# Mutating a minibinder against an HTH HARE-type domain-containing protein

The target is an HTH HARE-type domain-containing protein from Candidatus Woykebacteria: MARRAKIPIGEKHVSRAIKTKGGRASLEEITQHIWQYYPTLVRPEVPELYYGAFRVLKDRVSGILTRQKGGSFRNVSGKWEEIKQGGRS

The starting minibinder: MTKEEISAEIVRLSLQNKPDEAFKLASKLPDAKDDIFGMIEQFVSIRNDKEKIEKAIKVHEKLLKTKKDFPKEFRIFLKQAIKVLKEKLAQ

Predicted structure:
Amino acid sequence: MARRAKIPIGEKHVSRAIKTKGGRASLEEITQHIWQYYPTLVRPEVPELYYGAFRVLKDRVSGILTRQKGGSFRNVSGKWEEIKQGGRS
Amino acid sequence: MTKEEISAEIVRLSLQNKPDEAFKLASKLPDAKDDIFGMIEQFVSIRNDKEKIEKAIKVHEKLLKTKKDFPKEFRIFLKQAIKVLKEKLAQ
Repeated sequence: MARRAKIPIGEKHVSRAIKTKGGRASLEEITQHIWQYYPTLVRPEVPELYYGAFRVLKDRVSGILTRQKGGSFRNVSGKWEEIKQGGRS
Repeated sequence: MTKEEISAEIVRLSLQNKPDEAFKLASKLPDAKDDIFGMIEQFVSIRNDKEKIEKAIKVHEKLLKTKKDFPKEFRIFLKQAIKVLKEKLAQ
């Protein structure tokens, strides 16, 4: 059954990945973190379905980053960073 | 290193619980890297479980026989993964 229209990860998973990678991370590094730490959300049930699945997750992560570019995230020389919010410590 | 040698080493590193080194090496296989990235953690997770390694071999052998539209580079990777997993079972 192929009903995977939306992978259930969001901005907070991306934020956690960036923090875990030291505050700067490439799209691939962010995707790897999410693939590694949220397997039940993002990996297919069987290994023969893995072909293409990492790429689908990477596209989903890219969409989150792009939609929030200039808000929560910025890209600096190929690496994504979180934008700090003023007035909070 | 040939693509075959790189592929085998990625799998060996994963079976040694060295996923970061495997991830870096996979970047040298640009046509297959995204699919390889997805498989590194699988190989890490099964490294000490002979039954799971046997299942992975059978699954990947079936995949090679039934799916013909893989990039050539990923097909090379799968062939090497099967070989290295079989070597691991023999240990």

All structures and binding outcomes here are computed predictions, not measurements.

## Gln42 to Tyr

Gln42, on the binder's third helix, rests against the target's Pro47 and Tyr50. With Tyr in its place, predicted binding improves, and this mutant becomes the running best. Tyr42 touches the same two residues, so the likely gain is in fit: an aromatic ring offers a broader surface to their rings.

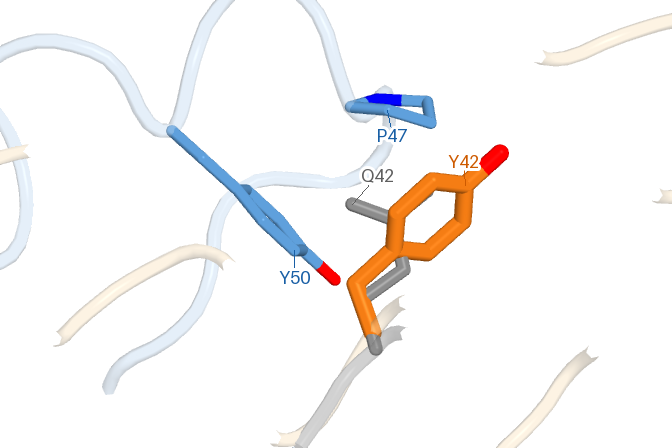
Gln42 to Tyr beside the target's Pro47 and Tyr50, with the old side chain gray, the new one orange and target residues blue. Each close-up shows one of several predicted models, with close polar atoms joined by dashes; a bond that most other predictions lack is treated as absent in the text.

## Glu41 to Gln

Next door, the binder's Glu41 lies against the target's Trp35 and Gln36. Changing it to Gln doesn't move predicted binding, so Glu stays. Gln41 keeps only the Trp35 contact, and the negative charge seems to matter little here.

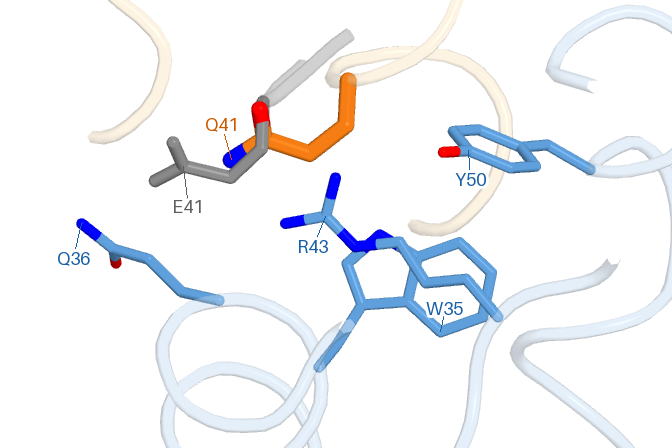
Glu41 to Gln, with the target's Trp35, Gln36, Arg43 and Tyr50.

## Asp34 to His

Asp34, on binder helix 3, forms a salt bridge with the target's Lys58 but sits near the like-charged Glu28. The predicted outcome with His is no real change in affinity, and Asp is retained. His34 hydrogen-bonds to Glu28 and touches Phe54 and Lys58. Relieving the repulsion may just offset losing the salt bridge.

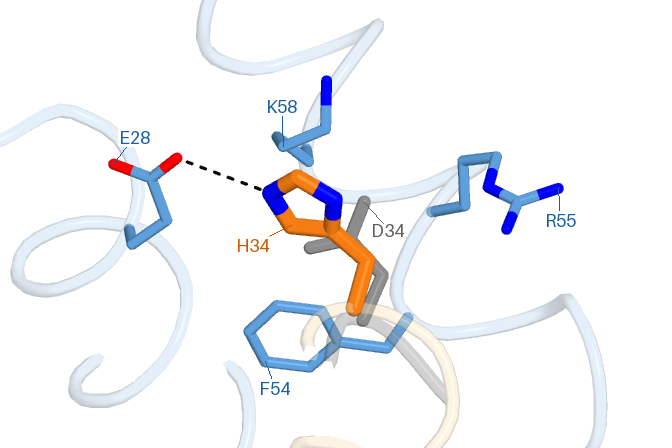
Asp34 to His among the target's Glu28, Phe54, Arg55 and Lys58.

## Phe23 to Leu

Phe23, on binder helix 2, leans on the target's Glu28 and Gln32. Following its mutation to Leu, the binder is expected to bind more weakly, so Phe remains. The mutant has no reliable modelled pose to inspect, but a smaller, branched side chain may cover this patch less well than a flat ring.

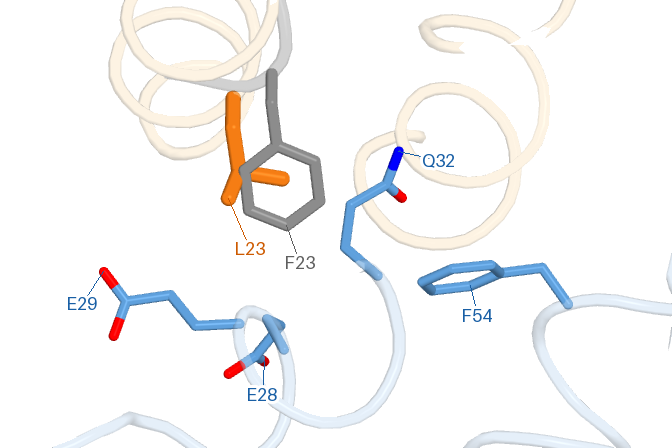
Phe23 to Leu near the target's Glu28, Glu29, Gln32 and Phe54.

## Phe37 to Lys and Glu41 to Gln

On binder helix 3, Phe37 contacts the target's Glu28 and Phe54, while Glu41 contacts Trp35 and Gln36. The predicted effect of the pair is neutral, and neither is adopted. Lys37 makes a salt bridge with Glu28 and still touches Phe54, and Gln41 extends to Arg43. The binder's Phe23 shifts from Glu28 to Phe54, so gains and losses may cancel.

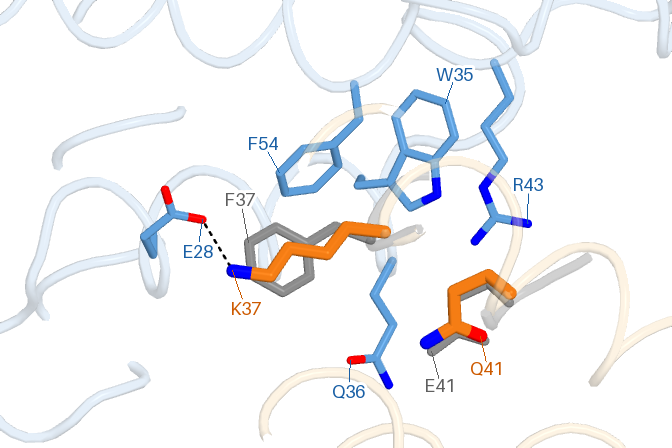
Phe37 to Lys and Glu41 to Gln, with the target's Glu28, Trp35, Gln36, Arg43 and Phe54.

## Phe37 to Glu and Phe70 to Tyr

This mutant changes the binder's Phe37, against the target's Glu28 and Phe54, and its loop residue Phe70, against Tyr51. Predicted binding is sharply reduced, and both mutations are dropped. No dependable pose emerges. Placing a negative charge beside Glu28 is a plausible cause, though the new hydroxyl at position 70 could also contribute.

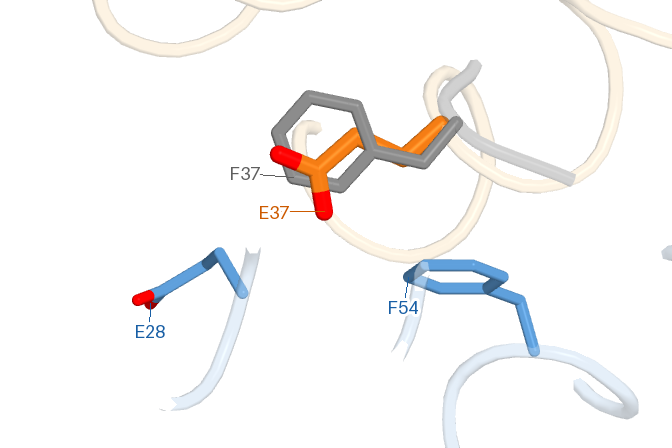
Phe37 to Glu beside the target's Glu28 and Phe54.

## Gly38 to Ile and Lys67 to Phe

Gly38, on binder helix 3, makes a backbone hydrogen bond to the target's Trp35, and the binder's loop residue Lys67 touches Tyr51. The two mutations badly impair predicted binding and are discarded. The complex cannot be modelled with confidence. Ile may be too bulky where glycine lets the helix approach closely, but its effect can't be separated from that of Phe67.

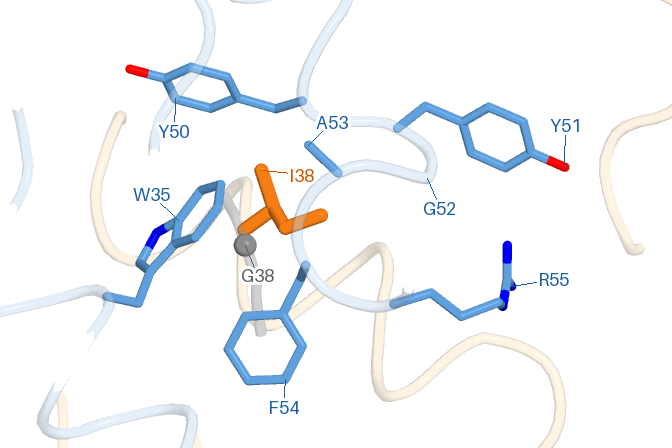
Gly38 to Ile, laid onto the earlier design's pose, with target residues including Trp35, Tyr50, Tyr51 and Phe54.

## Asp35 to Tyr

The binder's Asp35, on helix 3, touches the target's Tyr51, hydrogen-bonds to the Gly52 backbone and forms a salt bridge with Arg55. The predicted outcome with Tyr is a gain of affinity, making this the running best.

Tyr35 keeps only the Tyr51 contact. The binder's Met39 now joins it there and Lys33 reaches the target's Glu28, while Glu41 moves to Arg43 and Gly38 loses its hydrogen bond. Aromatic and nonpolar packing around Tyr51 apparently outweighs the lost polar bonds.

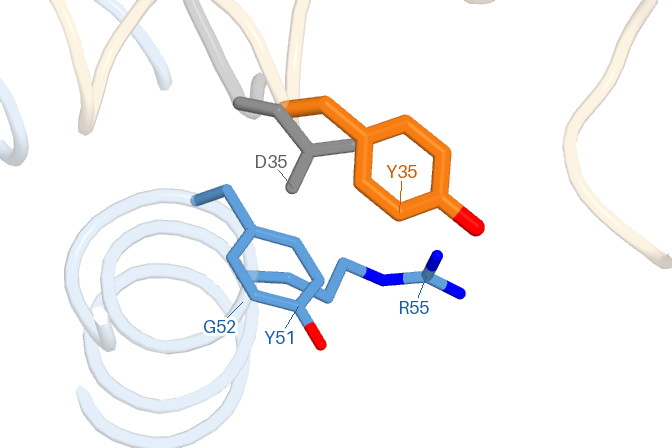
Asp35 to Tyr, with the target's Tyr51, Gly52 and Arg55.

## Asp31 to Glu

Asp31 sits in a binder loop without any lasting target contact. With Glu there, the binder is expected to bind about as strongly as before, so Asp stays. Glu31 doesn't reach the target either, and renewed contacts from the binder's Gly38 and Glu41 bring no evident benefit.

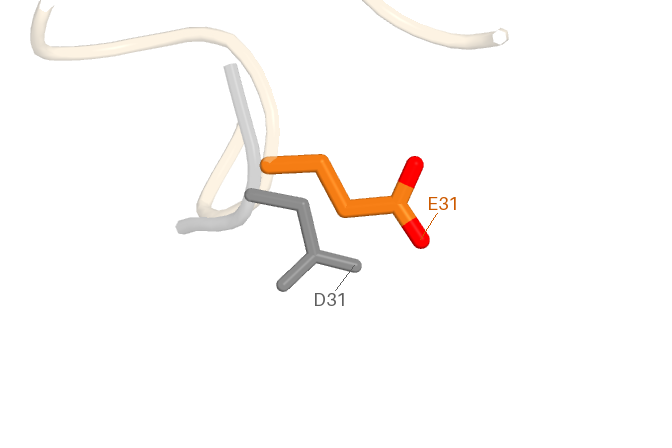
Asp31 to Glu, with no target residue close enough to draw.

## Glu41 to Asn and Tyr42 to Ile

The binder's Glu41 touches the target's Arg43, and Tyr42 covers Pro47 and Tyr50. The predicted effect of these mutations is strongly negative, so the running best stands. There is no trustworthy pose. Losing the ring at 42 may be costly, and both Asn and Ile suit helices less well than Glu does, but the blame can't be divided.

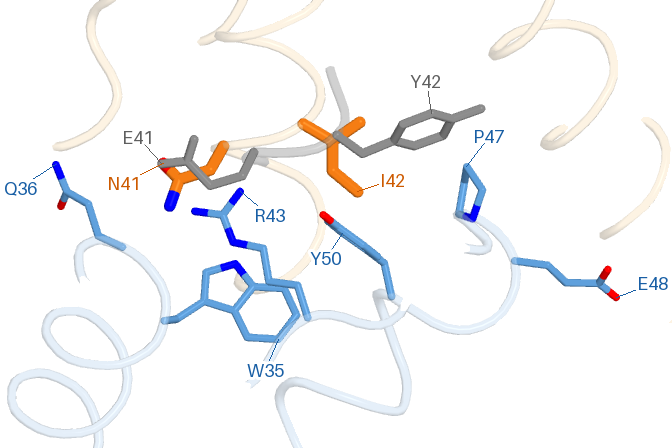
Glu41 to Asn and Tyr42 to Ile, with target residues including Trp35, Arg43, Pro47 and Tyr50.

## Phe37 to Lys and Glu41 to Met

The binder's Phe37 lies against the target's Glu28 and Phe54, and Glu41 against Arg43. Predicted binding improves after this pair, and both mutations enter the running best.

Lys37 keeps the old contacts and adds a salt bridge to Glu28 and a backbone hydrogen bond to the target's Trp35. Met41 spans Trp35 and Arg43, a sensible place for a flexible nonpolar chain. Lys37 made no difference alongside Gln41, but that mutant also lacked the binder's Tyr35, so Met41 can't simply take the credit.

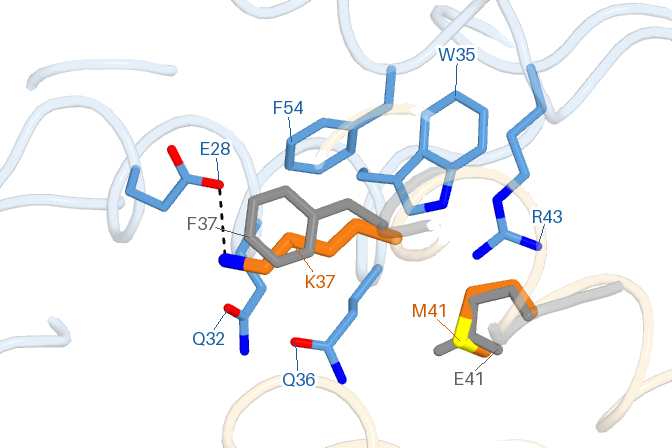
Phe37 to Lys and Glu41 to Met, with target residues including Glu28, Trp35, Arg43 and Phe54.

## Lys37 to Phe

This reversion removes the binder's Lys37, which pairs with the target's Glu28 and touches Phe54, while leaving Met41. It impairs predicted binding, so Lys is kept. Phe37 preserves the packing and the backbone hydrogen bond but cannot form the salt bridge, suggesting that the positive charge helps in this setting.

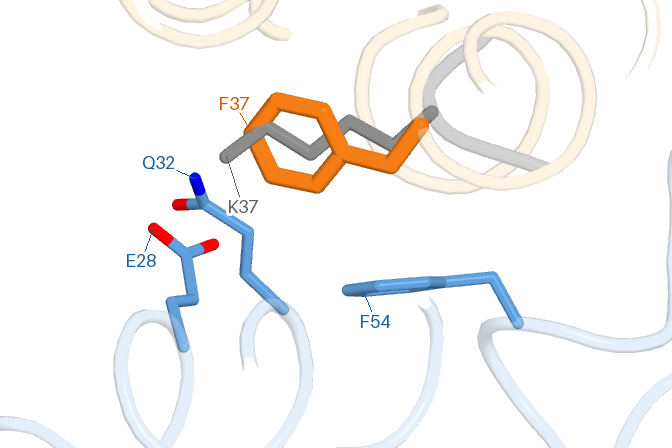
Lys37 to Phe near the target's Glu28, Gln32 and Phe54.

## Gln80 to Met

Gln80, on binder helix 5, has no consistent contact with the target. The predicted outcome with Met is a loss of affinity, and Gln remains. Met80 makes no steady contact either, so the contacts don't explain this result.

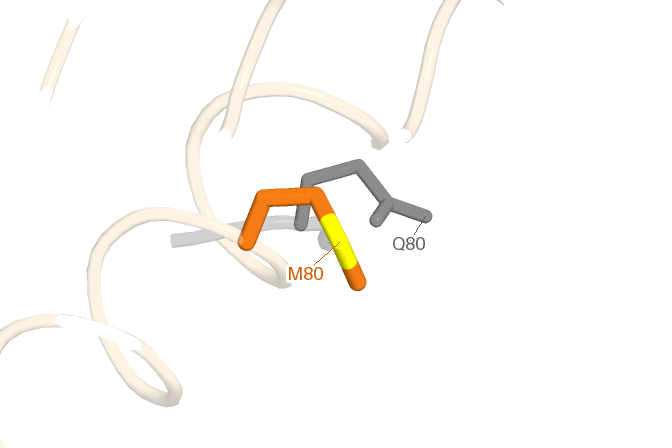
Gln80 to Met, with no target residue near enough to show.

## Tyr42 to Trp and Phe74 to Tyr

The binder's Tyr42 rests on the target's Pro47 and Tyr50, and Phe74, on binder helix 5, on Tyr51. Following both mutations, the binder is expected to bind more strongly, giving a new running best.

Trp42 adds a contact with Glu48, and the binder's Met39 gains one with Tyr50, while Tyr74 only grazes Tyr51. The larger ring at 42 looks the likelier contributor, though this mutant alone can't establish that.

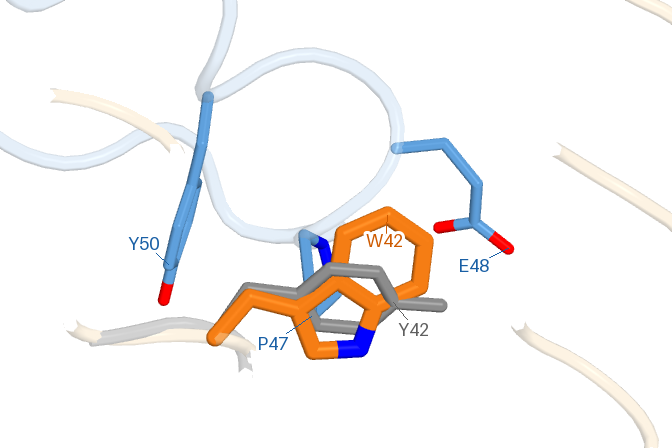
Tyr42 to Trp against the target's Pro47, Glu48 and Tyr50.

## Lys55 to Asn

The binder's Lys55, on helix 4, forms a salt bridge with the target's Glu48. The predicted effect of Asn is neutral, and Lys stays. Asn55 has no stable target contact, so the bridge seems dispensable, as salt bridges often are when water competes for the charges.

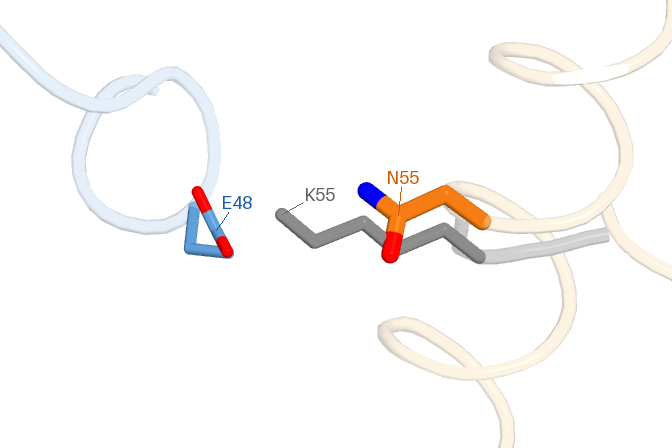
Lys55 to Asn near the target's Glu48.

## Trp42 to Tyr

Here the binder's Trp42, which covers the target's Pro47, Glu48 and Tyr50, reverts while Tyr74 remains. Predicted binding falls steeply, so Trp is retained. Tyr42 misses Glu48, and new contacts from the binder's Met41 and Tyr74 don't compensate. This isolates the value of Trp42, probably the greater reach of its double ring.

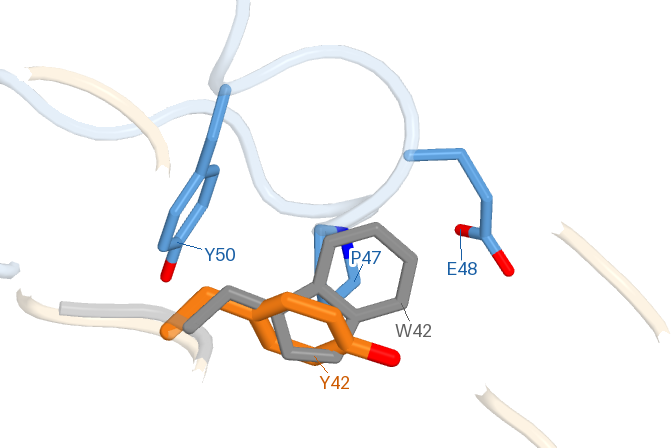
Trp42 to Tyr, with the target's Pro47, Glu48 and Tyr50.

## Trp42 to Tyr and Val59 to Gln

The same reversion is paired with a mutation of Val59, on binder helix 4. Both old residues touch the target's Glu48. The pair greatly impairs predicted binding and is set aside. Gln59 still meets Glu48, but Tyr42 again falls short of it. Since the reversion alone does similar harm, this says little about Gln59 except that it offers no rescue.

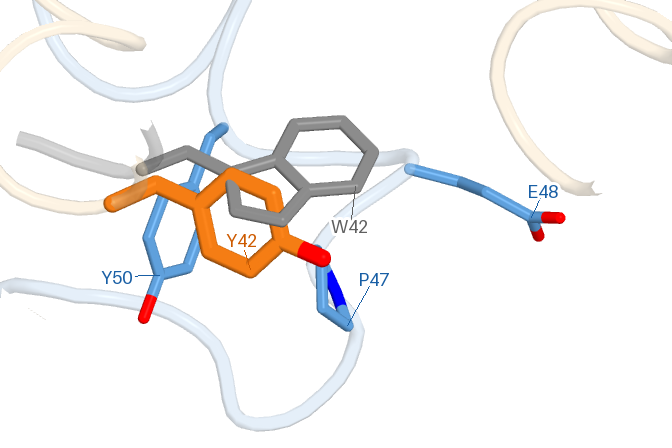
Trp42 to Tyr in the double mutant, beside the target's Pro47, Glu48 and Tyr50.

## Ser45 to Asp

Ser45, on binder helix 3, makes no regular target contact. With Asp, predicted affinity is essentially unchanged, and Ser stays. Asp45 does form a salt bridge with the target's Arg43, but the cost of stripping water from the two charges may cancel the benefit.

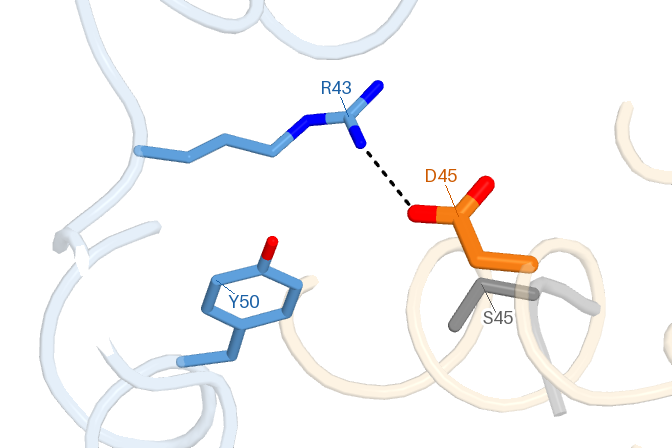
Ser45 to Asp, with the target's Arg43 and Tyr50.

## Phe23 to Tyr and Phe70 to Asn

The binder's Phe23 now sits against the target's Gln32 and Trp35, and Phe70 against Tyr51. After these mutations the binder is expected to bind much more weakly, and neither is kept. Tyr23 loses Trp35, Asn70 loses Tyr51, and the binder's Trp42 slips off Glu48. Both sites become more polar and give up an aromatic partner, so either could be responsible.

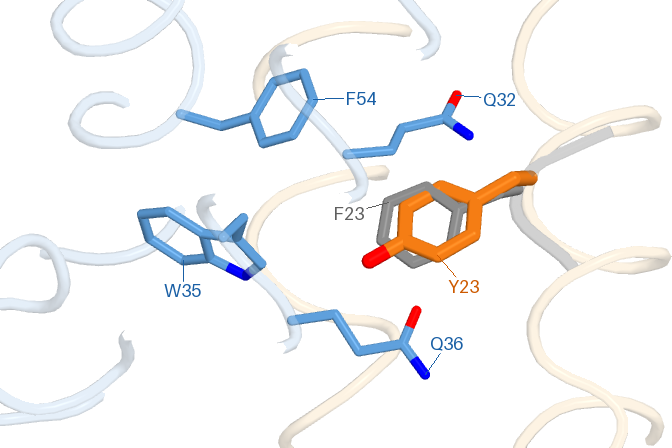
Phe23 to Tyr among the target's Gln32, Trp35, Gln36 and Phe54.

## The final design

The best design overall carries Asp35 to Tyr, Phe37 to Lys, Glu41 to Met, Gln42 to Trp and Phe74 to Tyr. It is predicted to bind far better than the starting minibinder, with a confidently modelled interface.

Its sequence: MTKEEISAEIVRLSLQNKPDEAFKLASKLPDAKDYIKGMIMWFVSIRNDKEKIEKAIKVHEKLLKTKKDFPKEYRIFLKQAIKVLKEKLAQ

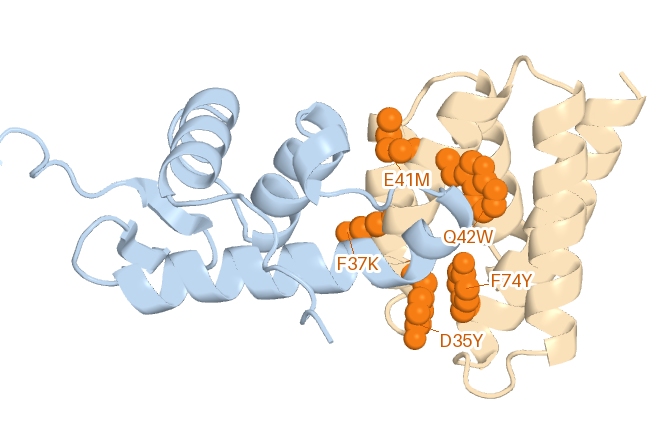
The whole final complex, with the target pale blue, the binder pale orange and side chains that differ from the start as orange spheres.

## What this target wants from a binder

The predictions favor aromatic and nonpolar packing, led by binder helix 3. Position 42 prefers a large ring, with Trp covering the target's Pro47, Glu48 and Tyr50. The binder's Tyr35, Met39 and Phe70 gather around the target's Tyr51, and Phe23 lies against its Gln32 and Trp35. Met suits position 41, beside the target's Arg43, although it was never tested alone.

Charge pays selectively. Lys at binder position 37 is favored opposite the target's Glu28, whereas salt bridges from positions 45 and 55 make little predicted difference.

The predictions argue against a smaller side chain at binder position 42 or Leu at 23. Less certainly, since the evidence comes from double mutants, they also discourage an acid at 37, bulk at 38 and more polar replacements for Phe23 and Phe70.